# Side-chain swaps in a nanobody against a mycobacterial AraC/XylS-type protein

A largely helical surface that mixes aliphatic and aromatic side chains with polar and charged ones poses a chemical problem: a binder must cover the greasy patches without leaving buried polar groups unpaired. Here that surface belonged to an HTH AraC/XylS-type domain-containing protein from an unclassified Mycobacterium. All structures and binding outcomes below were computed rather than measured.

Target sequence: MAAALAYTKEHLDSVTSEEVSRAVAVSERTLRRLFAETIGISWRTYLLHARMLRAMALLAGPEQSVQATATAVGFENLSSFTRCFSQFCGQTPSAYRARAREEL

Starting nanobody: QVQLVESGGGLVQAGGSLRLSCAASGSTFSSYMMGWYRQAPGKQRDFLAVIFIGGGTDYADSVKGRFTISRDNAKNTAYLQMNSLKVEDTAVYYCAAIPLSDILIHYWGQGTQVTVSS

Predicted structure:
Amino acid sequence: MAAALAYTKEHLDSVTSEEVSRAVAVSERTLRRLFAETIGISWRTYLLHARMLRAMALLAGPEQSVQATATAVGFENLSSFTRCFSQFCGQTPSAYRARAREEL
Amino acid sequence: QVQLVESGGGLVQAGGSLRLSCAASGSTFSSYMMGWYRQAPGKQRDFLAVIFIGGGTDYADSVKGRFTISRDNAKNTAYLQMNSLKVEDTAVYYCAAIPLSDILIHYWGQGTQVTVSS
């Protein structure tokens, strides 16, 4: 299980459950069962949660644009990223980034 | 919907420890992921730790090895054990409940102040 979480977090931008299953040498059925038992949510739900947490960390850091962040966490369009992040964080990505850094 | 009350904050010297508690009511605690966040003055709210339904955990790099999230479903309570505290850990600490039905939603507590003095 630890390896599946690590692999997913290292490949947030493009990873599929098939890739994770291969990387940790289990079937997709086994991966699904392990996520249900250990985490209590599906792998796809975990992925969305991990993407949102990574986005918060990237936007809090220096010199990361909102668009670059969306791409880095696997969103193909900015509007979808903005909607998910705003719901998750309670602020738009731009507002979050501005407050996280005083450095202009 | 779930209601959260944080406790256990206070003043502590650098190198010290505190244990925060987050008591939940008004809903089925076992159906929520639980998280801890903090917000320092003039800063945005930062993620610290999450504990999933099944008991798996994840941490921000800045606190990994020093902080431990846990939960007690029988007491409807989540905890954050904070060790080796630094002045940089000074913030208001918030717990969050995240429903499985929509992991984009967070129900927040009111926060508890933690102040670390050198």
């Amino acid at each position: 299980m630890a390896a599946a979480l690590a692999y997913t977090k290292e490949h947030l931008d493009s990873v599929t459950s098939e890739e994770v299953s291969r990387a940790v040498a289990v079937s997709e059925r086994t991966l699904r069962r392990l996520f249900a038992e250990t985490i209590g949510i599906s792998w796809r739900t975990y992925l969305l949660h991990a993407r949102m947490l990574r986005a918060m960390a990237l936007l809090a850091g220096p010199e990361q644009s909102v668009q670059a962040t969306a791409t880095a966490v696997g969103f193909e369009n900015l509007s979808s990223f903005t909607r998910c992040f705003s719901q998750f964080c309670g602020q738009t990505p731009s507002a979050y980034r501005a407050r996280a850094r005083e450095e202009l | 919907q779930v209601q959260l009350v944080e406790s256990g904050g206070g003043l502590v010297q650098a190198g010290g420890s505190l244990r925060l508690s987050c008591a939940a009511s008004g809903s089925t605690f076992s159906s929520y992921m639980m998280g801890w966040y903090r917000q320092a003055p003039g800063k945005q709210r930062d993620f610290l730790a999450v504990i999933f339904i099944g008991g798996g955990t994840d941490y921000a790099d800045s606190v990994k090895g020093r902080f431990t999230i846990s939960r007690d479903n029988a007491k409807n309570t989540a905890y954050l054990q904070m060790n080796s505290l630094k002045v940089e850990d000074t913030a208001v600490y918030y717990c969050a409940a995240i429903p499985l039905s929509d992991i984009l939603i967070h129900y927040w507590g009111q926060g508890t102040q933690v102040t670390v003095s050198s």

Numbering runs sequentially along each chain, with no antibody scheme. In the starting model, the binder's CDR2 loop lay along target Thr38, Ile39 and Ile41, while CDR3 reached target Leu48, His49 and Phe88. A script chose the binder swaps, and each design was compared with the best so far, called the reference.

## Isoleucine 103 to glutamate

With isoleucine 103 swapped to glutamate, engagement with the target was predicted to be impaired. This CDR3 isoleucine had rested against target Thr45, Leu48 and His49. The variant could not be placed reliably, but burying a carboxylate there was plausibly costly.

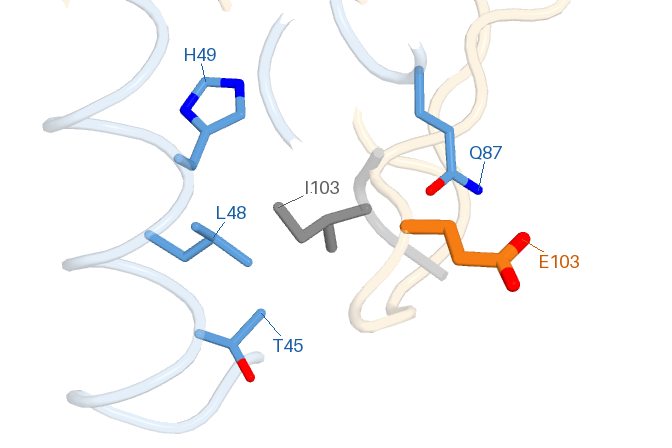
Isoleucine 103 (gray) to glutamate (orange), overlaid on the reference pose, with target Thr45, Leu48 and His49 (blue). These views use one predicted model apiece and draw its polar contacts as dashes; the text counts only contacts that most of the models share.

## Leucine 104 to isoleucine

For leucine 104 to isoleucine, the computed verdict was weaker binding. The CDR3 leucine had nestled among target Leu48, Cys84, Gln87 and Phe88. Branching nearer the backbone may have fitted this version of the loop poorly, though no dependable pose showed how.

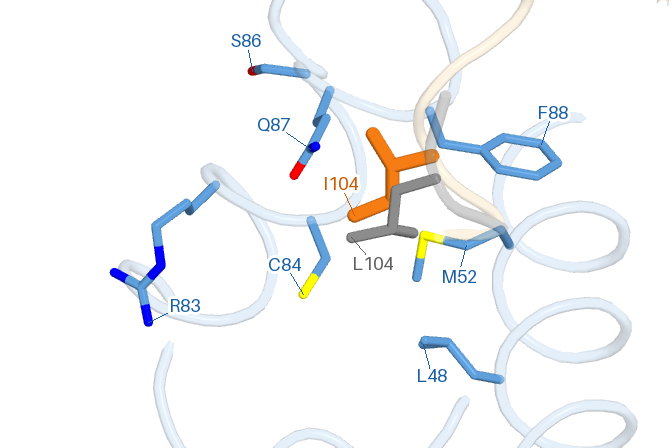
Leucine 104 to isoleucine, overlaid on the reference pose, with target Leu48, Cys84, Gln87 and Phe88.

## Valine 50 to alanine, isoleucine 53 to valine, glycine 54 to arginine, aspartate 58 to tyrosine

After these four CDR2 swaps, binding was expected to be poorer. Binder Val50 had touched target His49, binder residues 53 and 54 had made backbone hydrogen bonds with target Ile39, and binder Asp58 had formed a salt bridge with target Lys9. The new pose was uncertain, and no single swap could be blamed.

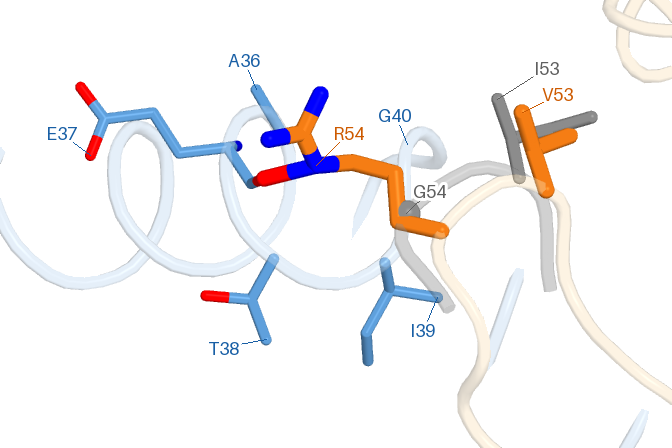
Glycine 54 to arginine and isoleucine 53 to valine, beside target Ala36 through Gly40.

## Glycine 56 to arginine, leucine 104 to valine, isoleucine 105 to leucine, histidine 106 to tyrosine

In silico, this design's affinity fell far below the reference's. Binder Gly56 had hydrogen-bonded to the backbone of target Thr38, and binder Leu104 and His106 had both met target Phe88. Disturbing both patches may have been too much, but the new contacts were unresolved.

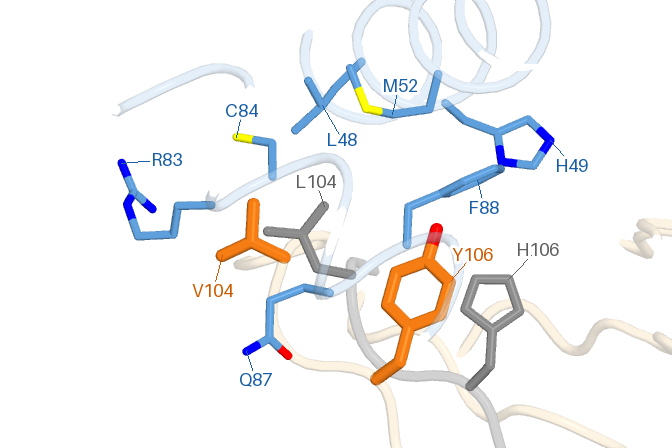
Leucine 104 to valine and histidine 106 to tyrosine, near target Leu48, Gln87 and Phe88.

## Aspartate 58 to phenylalanine, isoleucine 103 to glutamate

Modelled affinity appeared lower with this pair of swaps. They removed the charge that paired with target Lys9 and repeated the glutamate already disfavored near target Leu48 and His49. No trustworthy pose emerged.

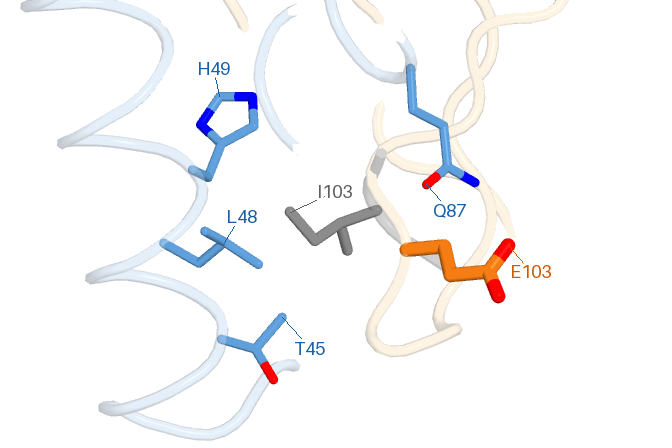
Isoleucine 103 to glutamate, overlaid on the reference pose, with target Thr45, Leu48 and His49.

## Isoleucine 53 to serine, aspartate 58 to serine, leucine 100 to phenylalanine, isoleucine 105 to valine

The predicted effect of these four swaps on binding was unfavorable. Binder Leu100 had leaned on target Ile41, and a serine at binder position 58 could not keep the salt bridge to target Lys9. Without a settled pose, the cause stayed open.

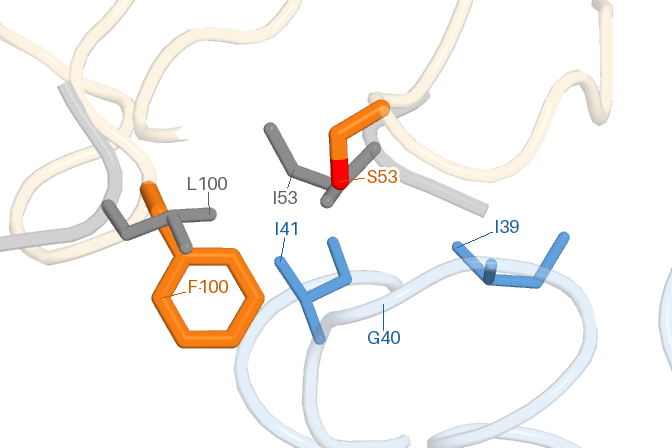
Leucine 100 to phenylalanine and isoleucine 53 to serine, overlaid on the reference pose, with target Ile39, Gly40 and Ile41.

## Aspartate 58 to lysine

Once the binder took on aspartate 58 to lysine, its predicted engagement was impaired. The swap put a positive charge where a negative one had paired with target Lys9. Repulsion was a reasonable inference, although the variant's placement was uncertain.

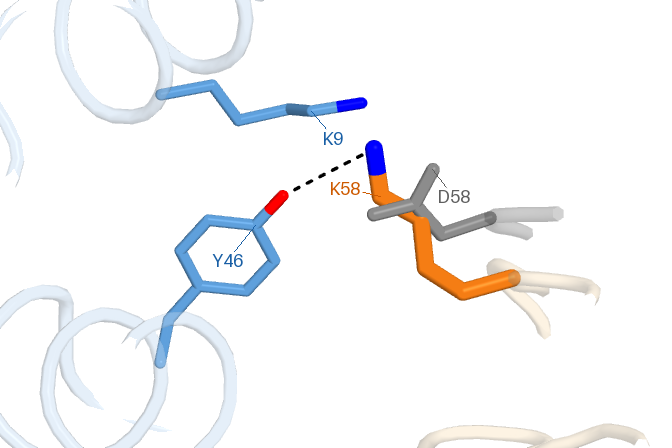
Aspartate 58 to lysine, with target Lys9 and Tyr46.

## Methionine 33 to valine, phenylalanine 52 to tyrosine, glycine 56 to valine, proline 99 to glutamine

The computed verdict on these four swaps was improved binding, and this design replaced the start as the reference. Binder Tyr52 kept the ring contacts with target Ile39, Ile41 and Tyr46, and added packing and a hydrogen bond with target His49. Binder Val56 traded glycine's backbone bond to target Thr38 for nonpolar contact with target Leu5 and Ile39.

Binder Val33 gave up methionine's contacts with target Ile41 and His49, and position 99 had no steady partner before or after. Other losses included the hydrogen bond from binder Asp102 to target Gln87. The CDR2 gains plausibly outweighed them.

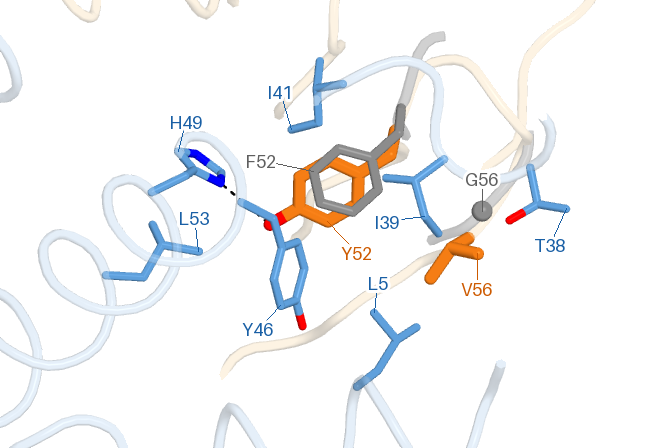
Phenylalanine 52 to tyrosine and glycine 56 to valine, with target Leu5, Ile39, Ile41, Tyr46 and His49.

## Tyrosine 52 to phenylalanine, valine 56 to glycine

With these two swaps, binding was expected to be far poorer. They removed the hydroxyl beside target His49 and the side chain covering target Leu5 and Ile39, and no reliable pose remained. Because binder Val33 and Gln99 stayed, the result pointed to the CDR2 pair without separating its members.

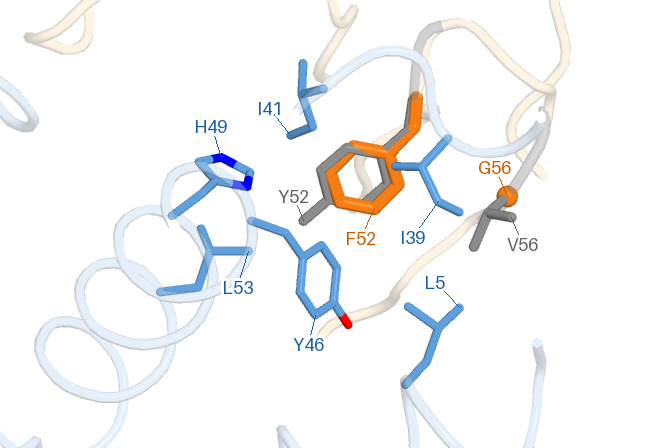
Tyrosine 52 to phenylalanine and valine 56 to glycine, overlaid on the reference pose, with target Leu5, Ile39 and His49.

## Leucine 104 to isoleucine

In silico, leucine 104 to isoleucine improved affinity over the reference and was carried forward. Both isomers touched target Leu48, His49 and Phe88, so the contacts did not explain the gain. The same swap had been disfavored in the starting nanobody, suggesting that the intervening changes had altered how CDR3 sat.

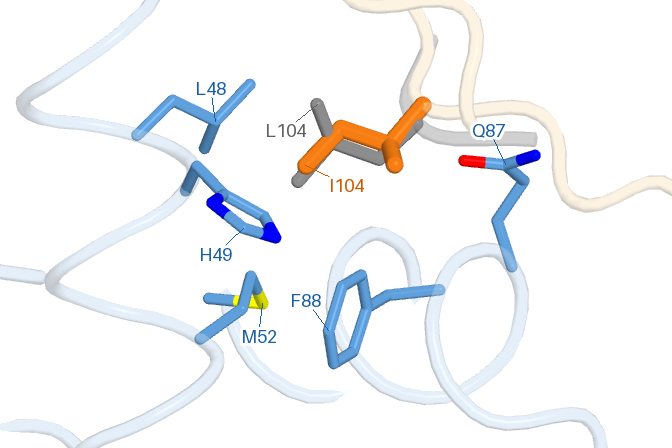
Leucine 104 to isoleucine, with target Leu48, His49 and Phe88.

## Valine 50 to isoleucine

Modelled affinity appeared much lower after valine 50 to isoleucine. Either side chain met target His49, but binder Tyr37 lost target Met56, binder Ile103 lost target Gln87, and binder Gln44 lost its hydrogen bond to the backbone of target Ala100. Binder Lys43 did gain contact with target Glu103. The extra carbon may have nudged the whole nanobody out of position.

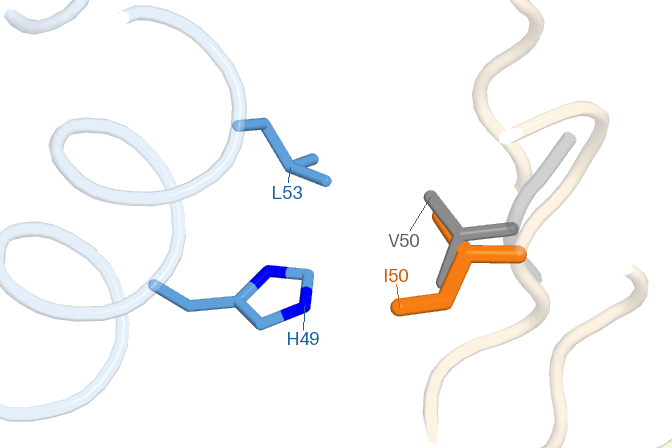
Valine 50 to isoleucine, with target His49 and Leu53.

## Aspartate 58 to phenylalanine

Aspartate 58 to phenylalanine was evaluated alone, and the prediction was strongly unfavorable. The ring lay against target Lys9, Ala50 and Leu53, but the salt bridge to that lysine was gone, as was the bond from binder Gln44 to target Ala100. Added nonpolar contact apparently could not repay those losses.

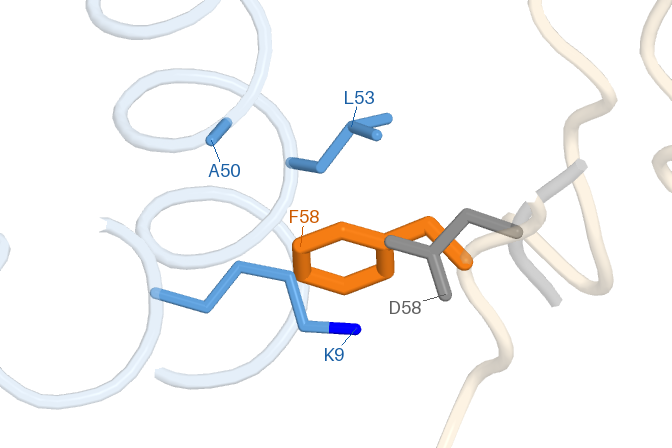
Aspartate 58 to phenylalanine, with target Lys9, Ala50 and Leu53.

## Isoleucine 53 to phenylalanine, glycine 54 to serine, glycine 55 to glutamate, aspartate 58 to phenylalanine

With these four CDR2 swaps, engagement was predicted to be severely impaired. They rebuilt the turn whose backbone bonded to target Ile39, and the pose became indeterminate. The phenylalanine facing target Lys9 had been very costly alone, so little could be learned about the other three.

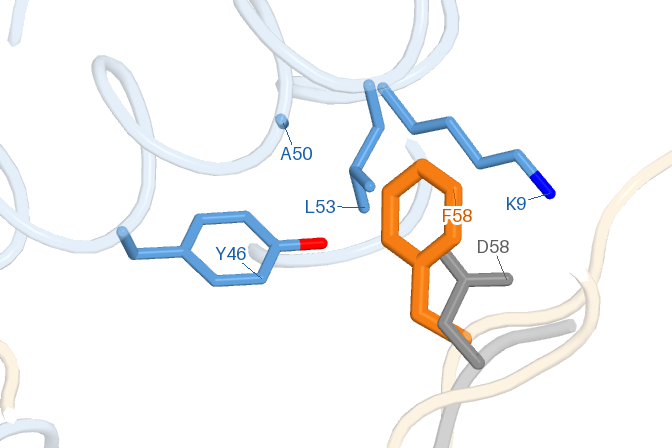
Aspartate 58 to phenylalanine, with target Lys9, Tyr46, Ala50 and Leu53.

## Tyrosine 52 to serine, isoleucine 53 to serine, isoleucine 104 to leucine, histidine 106 to methionine

The computed verdict on this combination was much weaker binding. Binder Tyr52 had spanned target Ile39, Ile41, Tyr46 and His49, and binder His106 had bonded to the backbone of target Phe88. Losing the tyrosine ring was a likely contributor, but no swap was isolated and no firm pose was found.

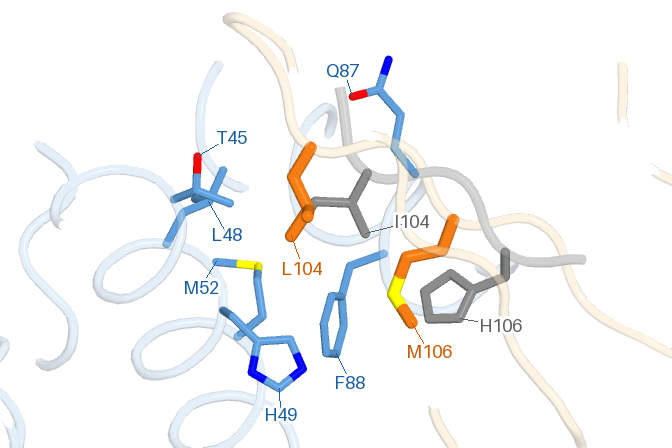
Isoleucine 104 to leucine and histidine 106 to methionine, with target Leu48, His49 and Phe88.

## Isoleucine 103 to glutamate

With isoleucine 103 to glutamate made in the current reference, binding was expected to be poorer. The isoleucine now rested on target Gln87, which the glutamate only grazed, and binder Gln44 lost its bond to target Ala100. Glutamate was thus disfavored in both backgrounds.

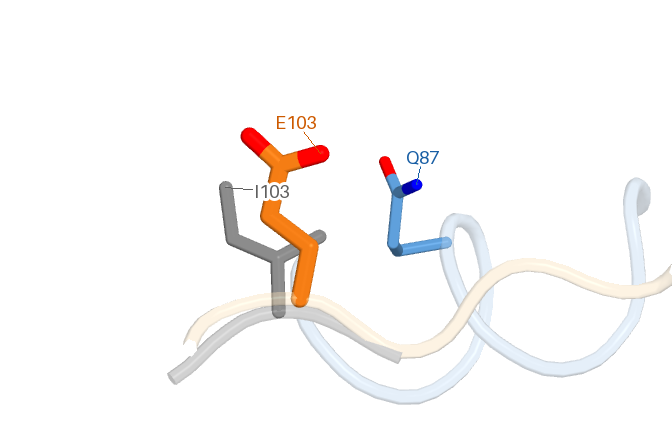
Isoleucine 103 to glutamate, with target Gln87.

## Histidine 106 to glutamine

In silico, histidine 106 to glutamine lowered affinity relative to the reference. Glutamine kept both the packing against target Phe88 and the hydrogen bond to its backbone. The losses lay elsewhere, between binder Gln44 and target Ala100 and between binder Ile103 and target Gln87, hinting that the flat imidazole helped seat the binder.

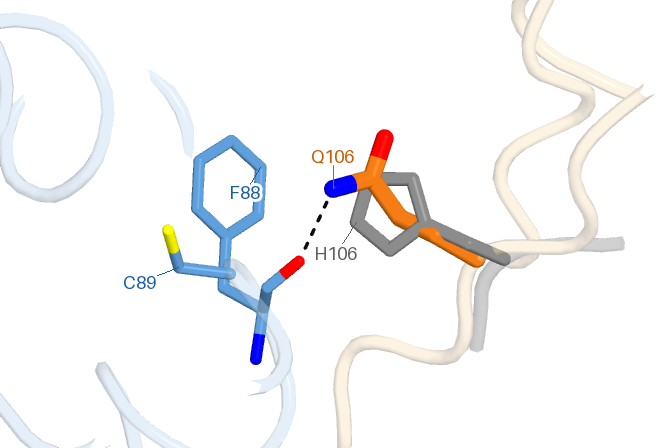
Histidine 106 to glutamine, with target Phe88 and Cys89.

## Glycine 54 to tyrosine

Modelled affinity appeared higher with glycine 54 to tyrosine, and this design became the reference. Glycine's backbone bond to target Ile39 gave way to packing against target Glu37, Thr38 and Gly40. A broad ring probably suited this spot, where a target helix ends in a loop, by covering surface that glycine could not reach.

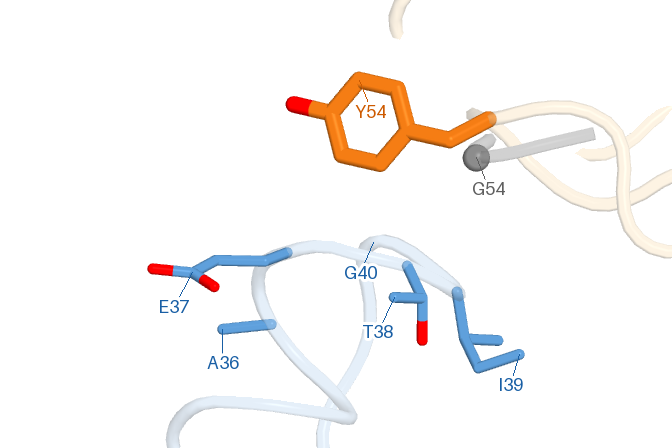
Glycine 54 to tyrosine, with target Glu37, Thr38, Ile39 and Gly40.

## Leucine 100 to methionine, isoleucine 103 to arginine

The predicted effect of these two CDR3 swaps was favorable, and both were kept. Binder Met100 touched target Ile41, Thr45 and His49, as leucine had, while binder Arg103 only brushed target Gln87. Binder Ile104 gained target Thr45, and binder Phe47 lost target Met56.

Flexible methionine may have let the loop settle, but neither swap was tested alone. Arginine gave up the same packing as glutamate had, so that loss alone was unlikely to explain the glutamate result.

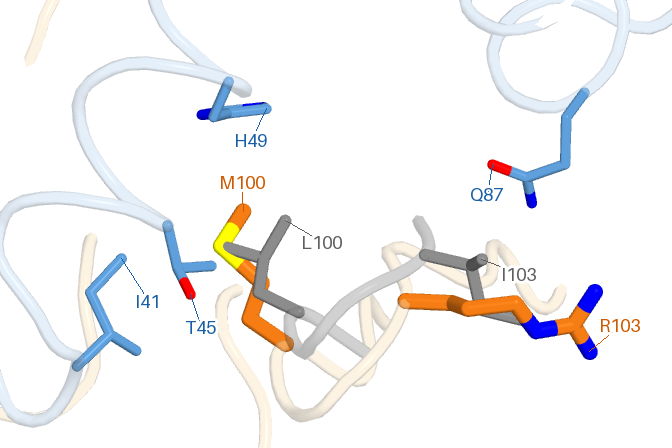
Leucine 100 to methionine and isoleucine 103 to arginine, with target Ile41, Thr45, His49 and Gln87.

## Tyrosine 52 to leucine

When the binder took on tyrosine 52 to leucine, predicted engagement was greatly impaired, and the reference stood. Tyrosine had covered target Ile39, Ile41 and Tyr46 while hydrogen-bonding to target His49. The leucine variant gave no credible pose, suggesting that hydrophobicity could not replace the ring and hydroxyl together.

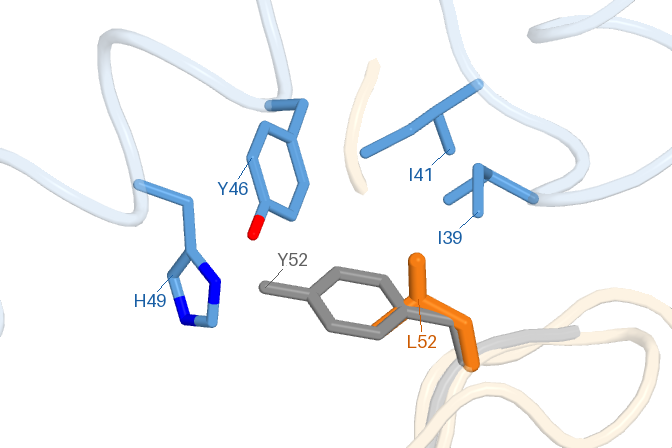
Tyrosine 52 to leucine, overlaid on the reference pose, with target Ile39, Ile41, Tyr46 and His49.

## The swaps carried forward

The best design was the one that added Met100 and Arg103 to the binder's earlier Val33, Tyr52, Tyr54, Val56, Gln99 and Ile104. It was predicted to bind far better than the start, with a confidently modelled interface.

Final sequence: QVQLVESGGGLVQAGGSLRLSCAASGSTFSSYVMGWYRQAPGKQRDFLAVIYIYGVTDYADSVKGRFTISRDNAKNTAYLQMNSLKVEDTAVYYCAAIQMSDRIIHYWGQGTQVTVSS

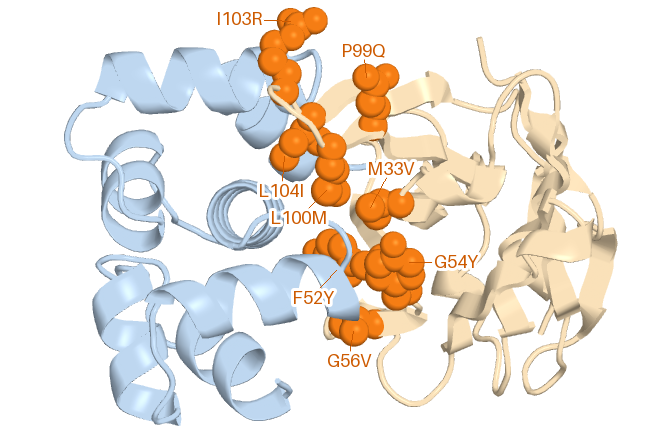
The final complex, with the target pale blue, the binder pale orange and the side chains that differ from the start as orange spheres.

## What this target wants from a binder

In CDR2, the predictions favored tyrosine at 52, covering target Ile39, Ile41 and Tyr46 and bonding to target His49. Around it they favored a second tyrosine at 54, valine at 50, and aspartate at 58 opposite target Lys9. Valine at 56 was supported only alongside binder Tyr52, while binder Ile53 supplied a backbone bond to target Ile39.

In CDR3, they favored nonpolar side chains at 100 and 104 over target Ile41, Thr45, Leu48, His49 and Phe88, with histidine at 106. The preferred isomer at 104 depended on the surrounding sequence, and arginine at 103 was supported only together with methionine at 100. The framework contributed too: binder Tyr37 met target Met56, binder Phe47 met target Leu53, and binder Gln44 made a bond to target Ala100 that several disfavored designs lost.

The predictions argued against leucine at binder position 52, the bulkier isoleucine at 50, glutamate at 103, glutamine at 106, and giving up the negative charge at 58, even in exchange for more nonpolar contact.